User: How can a small helical binder cover a surface where greasy side chains and exposed backbone lie among charged residues? The target is an archaeal polymerase beta nucleotidyltransferase domain-containing protein.

Target sequence: MDIVKYYRATSREKENILNKIKAYVSCKEEILIAIVYGSFIRRDFFRDIDLAVYTGGLILDPLRFESMLCLDLSKIAKVPVDAKVIDDAPVRFKLKILSEGIVIYEKKAGIYALYLKEVIGDHQDIEIKYKSYCKENDQN

Starting minibinder: SKKEKEEIFEEEIKEHVELQKELYKAFLEWQAGPDDEEKNKKFKEAAKKVATKLFELLKEYLEEQ

The two are predicted to dock like this:
Amino acid sequence: MDIVKYYRATSREKENILNKIKAYVSCKEEILIAIVYGSFIRRDFFRDIDLAVYTGGLILDPLRFESMLCLDLSKIAKVPVDAKVIDDAPVRFKLKILSEGIVIYEKKAGIYALYLKEVIGDHQDIEIKYKSYCKENDQN
Amino acid sequence: SKKEKEEIFEEEIKEHVELQKELYKAFLEWQAGPDDEEKNKKFKEAAKKVATKLFELLKEYLEEQ
Repeated sequence: MDIVKYYRATSREKENILNKIKAYVSCKEEILIAIVYGSFIRRDFFRDIDLAVYTGGLILDPLRFESMLCLDLSKIAKVPVDAKVIDDAPVRFKLKILSEGIVIYEKKAGIYALYLKEVIGDHQDIEIKYKSYCKENDQN
Repeated sequence: SKKEKEEIFEEEIKEHVELQKELYKAFLEWQAGPDDEEKNKKFKEAAKKVATKLFELLKEYLEEQ
């Protein structure tokens, strides 16, 4: 990266940006949850807007969908938007987003609760398998 | 019991969902008055509660398997 541009937004500008993002994602049938994370929500200066979207596993081409979101939302926000479909993201990344992000859109009440259960269950399965492997290899 | 553990888990999930709603509200209030030290403090506290509750959920669920 030869040059990194930082943006600074007033409270009204950030609120307007979030309203535009929320309106856009609510028009996308495929998007069930949208979460904003990163420096945009923590400080008044930032490089981009980090957006995670959950689609319930129904997107056949996540990279194409992400590219469309990035292009459309960056034009609307006038700041680079880094959109990621998190359906198949590593569990550790999903947990980071859930702990550090702000849920700005939920298509229907209850979807976020179900998604949280899924992510926690996936984490537990990984940890149980790791513990079993360690015990099998450690005979005292 | 398994039923009892599932009921506790459901209540902890609901608490985290409510904390996320509180975080969004606190964020919007802070953005409406960004120089307000009290609103900034409330936002940071709400963010910490969300992160802490998720960590507690992960720890408790693993330990009670």

Advisor: It has to bury nonpolar surface while giving partners to the polar groups it shields from water. Here two binder helices lie across a site that includes the target's Ile102, Tyr112 and Ile120. All structures and binding effects are computed predictions, with no experimental test behind them.

User: What does I13F/V17Y do?

Advisor: This candidate ranks lower than the start, which stays in place. On the binder's first helix, Ile13 rests against target Ala113, Leu116 and Lys117, and Val17 against Tyr112 and Ala113. Two aromatic rings may be too bulky there, but the variant has no reliable pose to inspect.

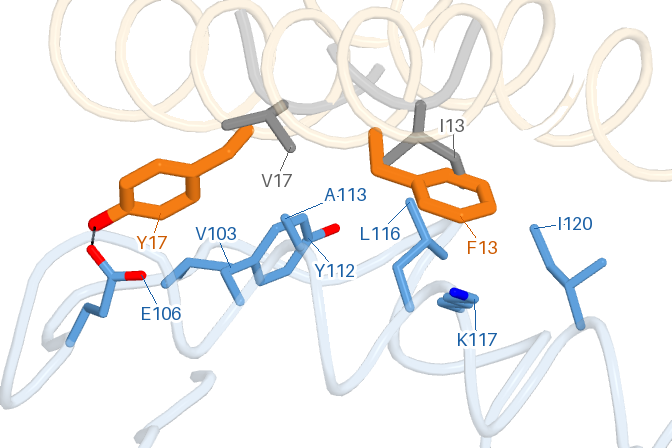
I13F/V17Y near target Tyr112, Ala113, Leu116 and Lys117, with old side chains gray, new ones orange and target residues blue. Here and below, any dashes link polar atoms that lie close in one sampled model; the text follows the consensus of the predictions, so the two can differ.

User: And V17A/Y24F?

Advisor: It ranks higher and becomes the best design so far. Binder Ala17 still touches target Tyr112, while Phe24 keeps the packing against target Ile102 and Ile104 without a hydroxyl. Binder His16 gains a hydrogen bond to Tyr112, though Gln20 loses its bond to target Gly101 and Ala51 eases off target Ser99. A smaller residue at 17 may let the helix settle, but either mutation could be responsible.

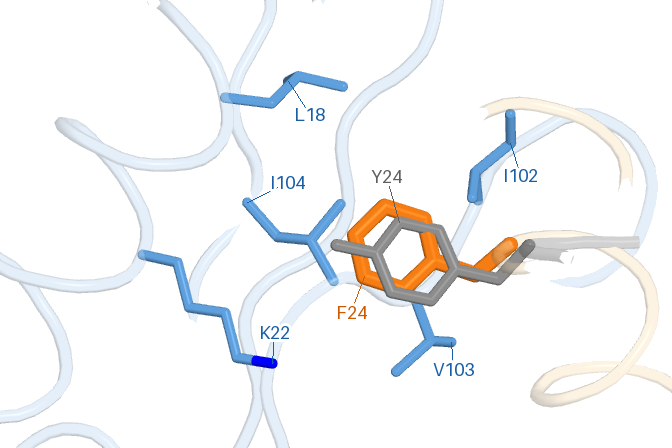
Y24F beside target Ile102 and Ile104.

User: What about Q20H/F43Y/A51P/L58M?

Advisor: That ranks far lower, with no dependable placement. Binder Gln20 had hydrogen-bonded to the backbone of target Leu98 and Val103, while Phe43 met Ile102 and Leu58 met Leu95, Ile120 and His123. Histidine may not reproduce the amide's bonds, and proline at 51 probably disturbs the second helix.

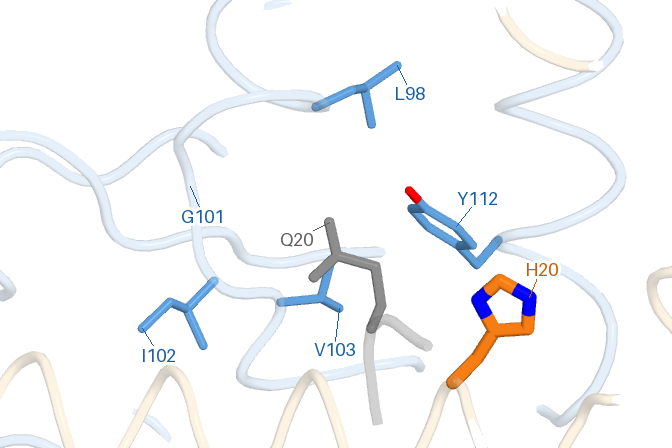
Q20H overlaid on the earlier pose, near target Leu98, Val103 and Tyr112.

User: How does L28Y/L54F fare?

Advisor: It ranks lower, so neither mutation is kept. Binder Tyr28 adds hydrogen bonds to target Glu15 and Asn19, where leucine hardly reached the surface, and Phe54 adds target Leu116 to its packing on Leu95, Leu98 and Ser99. Among other shifts, binder Gln20 trades its Leu98 bond for one to Gly101, and Leu58 leaves target His123. The larger rings may gain contacts by displacing their neighbors.

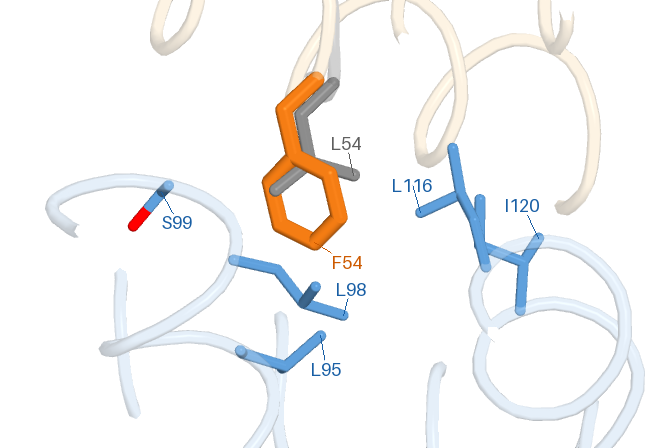
L54F among target Leu95, Leu98, Ser99 and Leu116.

User: What happens with E10Q/H16L/K21N?

Advisor: The candidate ranks much lower, and its position on the target is uncertain. Binder Glu10 had a salt bridge with target Lys117, and His16 a hydrogen bond to target Tyr112, while Lys21 only grazed Glu106. Glutamine lacks the charge and leucine the polar atoms for those interactions, so either loss could contribute.

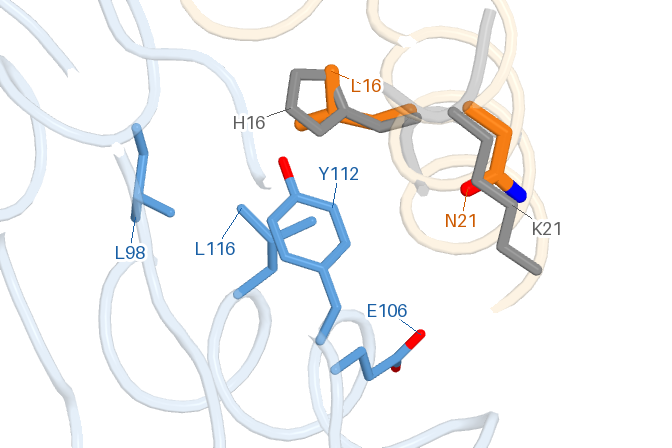
H16L/K21N near target Glu106, Tyr112 and Leu116.

User: And L23H/Q65N?

Advisor: This pair ranks far lower. Binder His23 keeps leucine's contact with target Ile102 and bonds to the Gly101 backbone, and terminal Asn65 touches target Gln124 as glutamine did. Binder Gln20 loses its bond to target Val103, but these modest changes do not explain so large a drop.

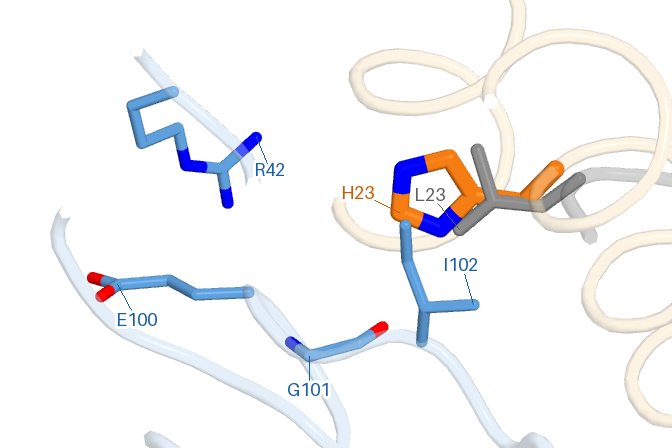
L23H beside target Gly101 and Ile102.

User: What comes of L23I/F24V/Y61D?

Advisor: It ranks far below the best design so far and finds no convincing pose. Binder Leu23 and Phe24 had covered target Ile102, with Phe24 also on Ile104, and Tyr61 had lain against target Ile120 and Gln124. Removing both rings plausibly strips packing from two separate patches.

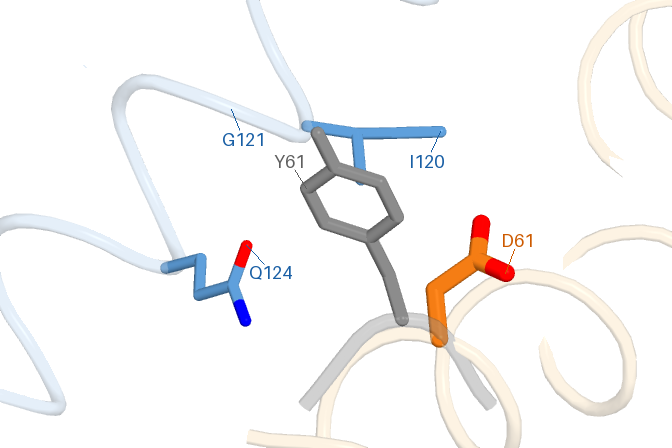
Y61D superimposed on the earlier pose, near target Ile120 and Gln124.

User: What about Q31L alone?

Advisor: It ranks higher and is carried forward. Near the end of the binder's first helix, Gln31 touched target Ser11 and made a backbone hydrogen bond to it. Leucine gives up that bond but packs against Ser11, Lys14 and Glu15. It probably suits the carbon stretches of those side chains, which offer nonpolar surface even when their tips are charged.

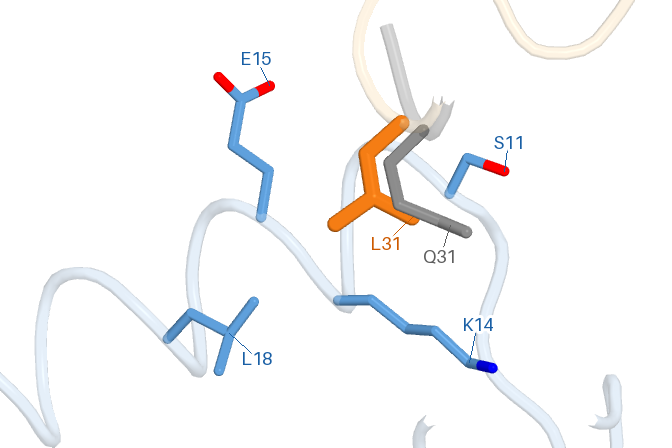
Q31L beside target Ser11, Lys14 and Glu15.

User: How does I13V/L54S do?

Advisor: It ranks much lower, without a trustworthy pose. Valine shortens binder Ile13, which faced target Ala113, Leu116 and Lys117. Serine puts a small polar group where binder Leu54 covered target Leu98 and Ser99. Lost hydrophobic burial is a likely cause, at one site or both.

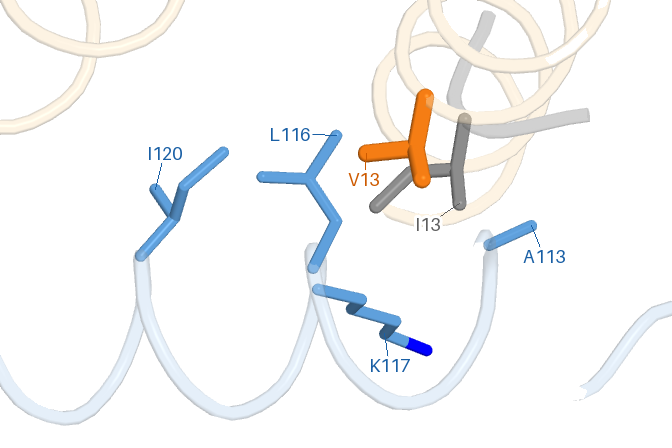
I13V near target Ala113, Leu116 and Lys117.

User: And L23N/L58M?

Advisor: The ranking is essentially unchanged, and both leucines stay. Binder Asn23 only brushes target Ile102, and Met58 keeps target Leu95 and His123 but loses Ile120. Binder Gln20 exchanges its bond to target Val103 for one to Tyr112, so this part of the interface seems to allow some rearrangement.

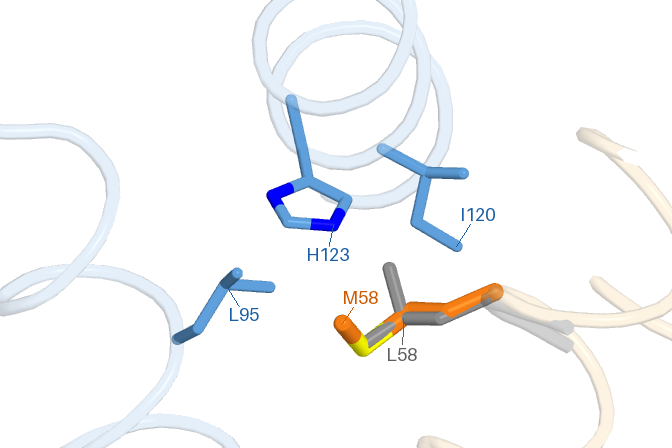
L58M among target Leu95, Ile120 and His123.

User: What does A17K/A32G/L54W/L57H give?

Advisor: A candidate that ranks far lower and cannot be placed reliably. Binder Ala17 had sat against target Tyr112, Leu54 against Leu95, Leu98 and Ser99, and Leu57 against Ile120. Lysine and tryptophan may crowd their sites, histidine is more polar than leucine, and glycine can loosen a helix. Their effects cannot be separated.

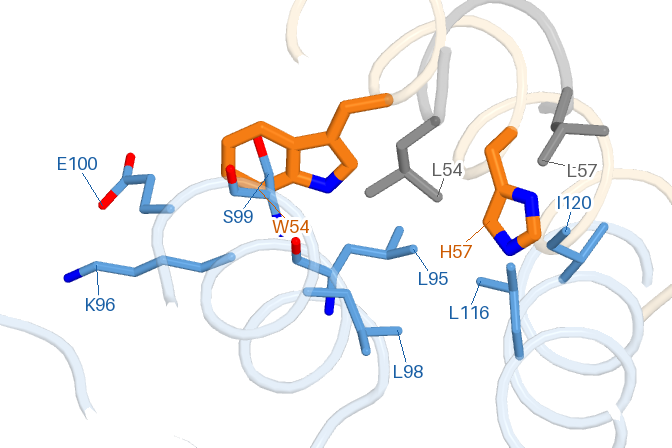
L54W/L57H laid over the earlier pose, near target Leu95, Leu98, Ser99 and Ile120.

User: What about I8L/H16Q/F27Y?

Advisor: This one ranks higher, and all three mutations are kept. Binder Tyr27 retains phenylalanine's packing on target Leu18, Ile41 and Ile102 and adds a hydrogen bond to the Ile41 backbone. Binder Gln16 stays on target Leu116 but gives up histidine's contacts with Tyr112, and position 8 has no lasting contact either way. The new bond is a plausible source of the gain, though it is not tested alone.

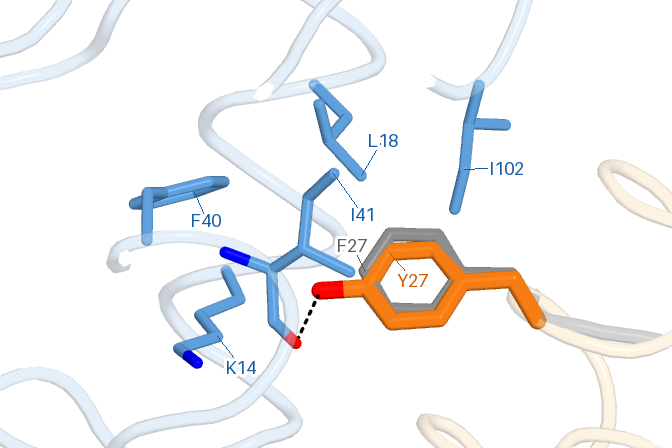
F27Y among target Leu18, Ile41 and Ile102.

User: And Y27N/L28F?

Advisor: It ranks far lower, leaving the pose unresolved. Asparagine is probably too short and polar to replace binder Tyr27 among target Leu18, Ile41 and Ile102. Phenylalanine also adds bulk where binder Leu28 only skimmed Leu18.

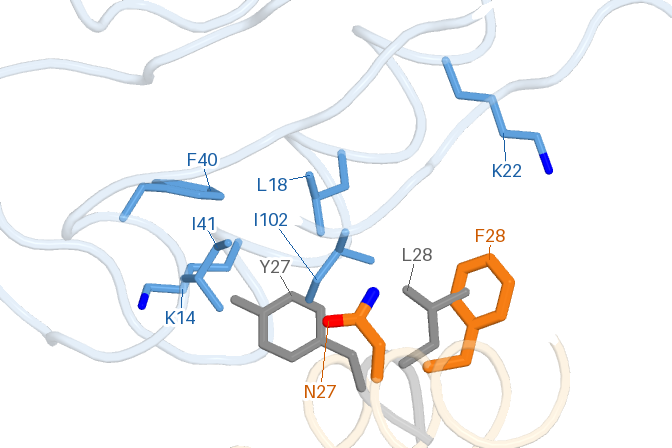
Y27N/L28F overlaid on the earlier pose, near target Leu18, Ile41 and Ile102.

User: How does I13S/L31I/L54Y/L58V compare?

Advisor: The combination ranks much lower. Binder Ser13 keeps target Ala113 but loses Leu116 and Lys117, and Val58 keeps target Ile120 but loses Leu95 and His123. Binder Ile31 packs much as leucine did, and Tyr54 adds a bond to the target's Leu95 backbone, while Gln20 again swaps Leu98 for Gly101. The thinner packing may outweigh what is added.

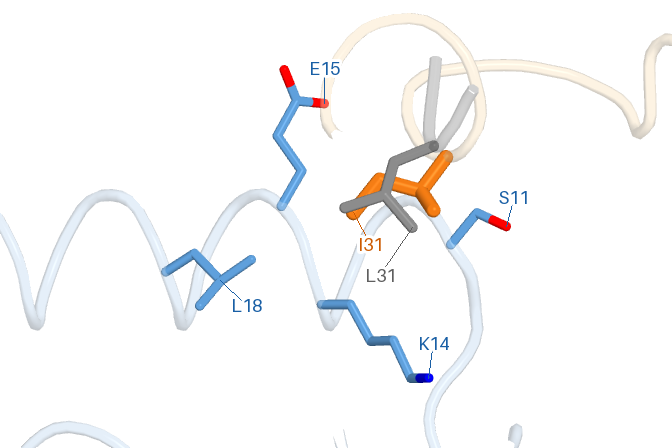
L31I beside target Ser11, Lys14 and Glu15.

User: What happens with Q20R/L31A/P34E?

Advisor: It ranks far lower, and no clear arrangement emerges. Arginine may not fit where binder Gln20 meets the backbone of target Leu98 and Val103. Alanine offers less surface than Leu31 to target Lys14 and Glu15, and the binder's loop loses the proline that touched target Ser11.

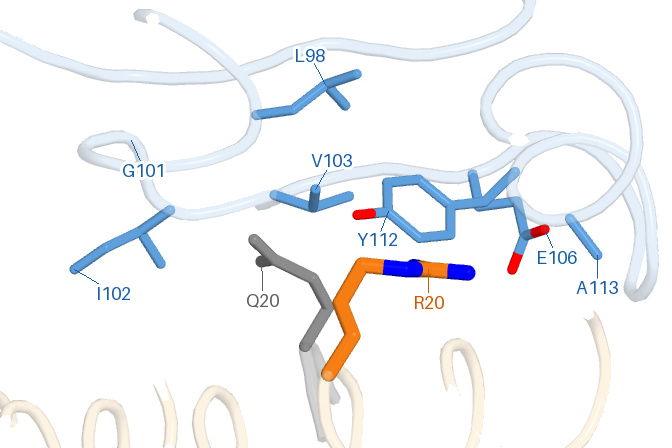
Q20R placed on the earlier pose, near target Leu98, Val103 and Tyr112.

User: And L23Y/A47P/L54V?

Advisor: This candidate ranks much lower, with no credible pose. Binder Ala47 scarcely reached target Arg42, but proline there removes a backbone hydrogen bond donor within the second helix. The other mutations may upset the fit of the binder's leucine positions against target Ile102, Leu98 and Ser99.

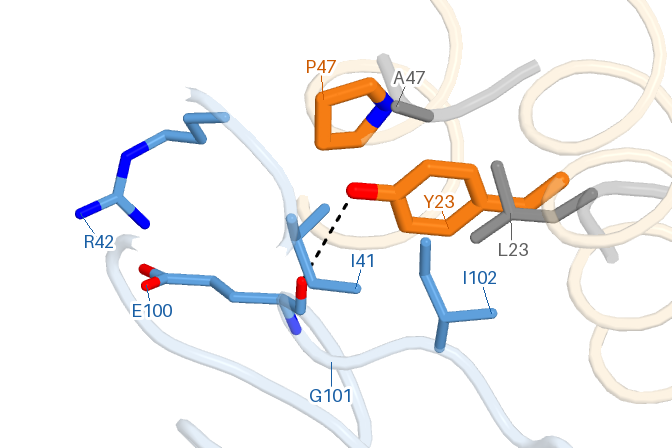
L23Y/A47P near target Arg42, Gly101 and Ile102.

User: What about E18Q/A32R/D35G/K44E?

Advisor: It ranks higher and becomes the best design so far. Binder Arg32 forms a salt bridge with target Glu15, which alanine hardly reached, and Glu44 forms one with target Arg42, where lysine had no stable contact. Binder Trp30 also meets Arg42, while Pro34 leaves target Ser11. Binder positions 18 and 35 make no persistent contact before or after. Charge pairing probably helps, though no single mutation can take the credit.

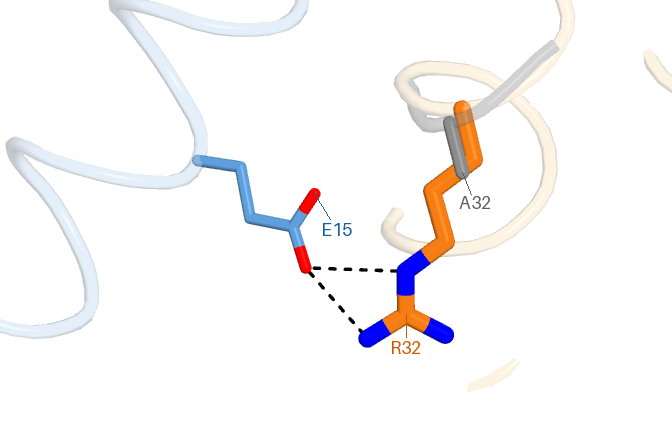
A32R beside target Glu15.

User: Which design is best overall?

Advisor: That candidate, which ranks far higher than the start and has a confidently predicted interface. It carries I8L/H16Q/V17A/E18Q/Y24F/F27Y/Q31L/A32R/D35G/K44E.

Final sequence: SKKEKEELFEEEIKEQAQLQKELFKAYLEWLRGPGDEEKNKKFEEAAKKVATKLFELLKEYLEEQ

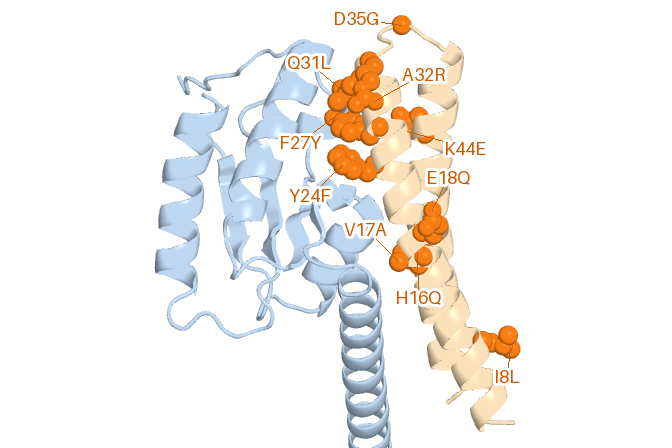
The final complex, with the target pale blue, the binder pale orange and side chains that differ from the start as orange spheres.

User: So what does this target want from a binder?

Advisor: The predictions favor fitted nonpolar packing around a few well-placed polar groups. On the binder's first helix, that means Ile13 against target Ala113 and Leu116, a small residue at 17 against Tyr112, and Gln20's amide facing the backbone of target Leu98 and Val103. Aromatic rings at 24 and 27 cover the patch around target Ile102, with Tyr27 also bonding to the Ile41 backbone. Leucine at 31, against target Lys14 and Glu15, is the only gain shown by a lone mutation.

On the second helix, they favor leucines at 54, 57 and 58 and tyrosine at 61, covering target Leu95, Leu98, Ile120 and Gln124. At the rim, a positive residue at 32 and a negative one at 44 complement target Glu15 and Arg42.

The predictions argue against prolines within helices, resizing binder positions 13 or 54, bulk at 17, replacing Gln20 and removing the interface's aromatic rings at 24, 27 or 61. Each of those warnings comes from combined mutations, so its individual weight is uncertain.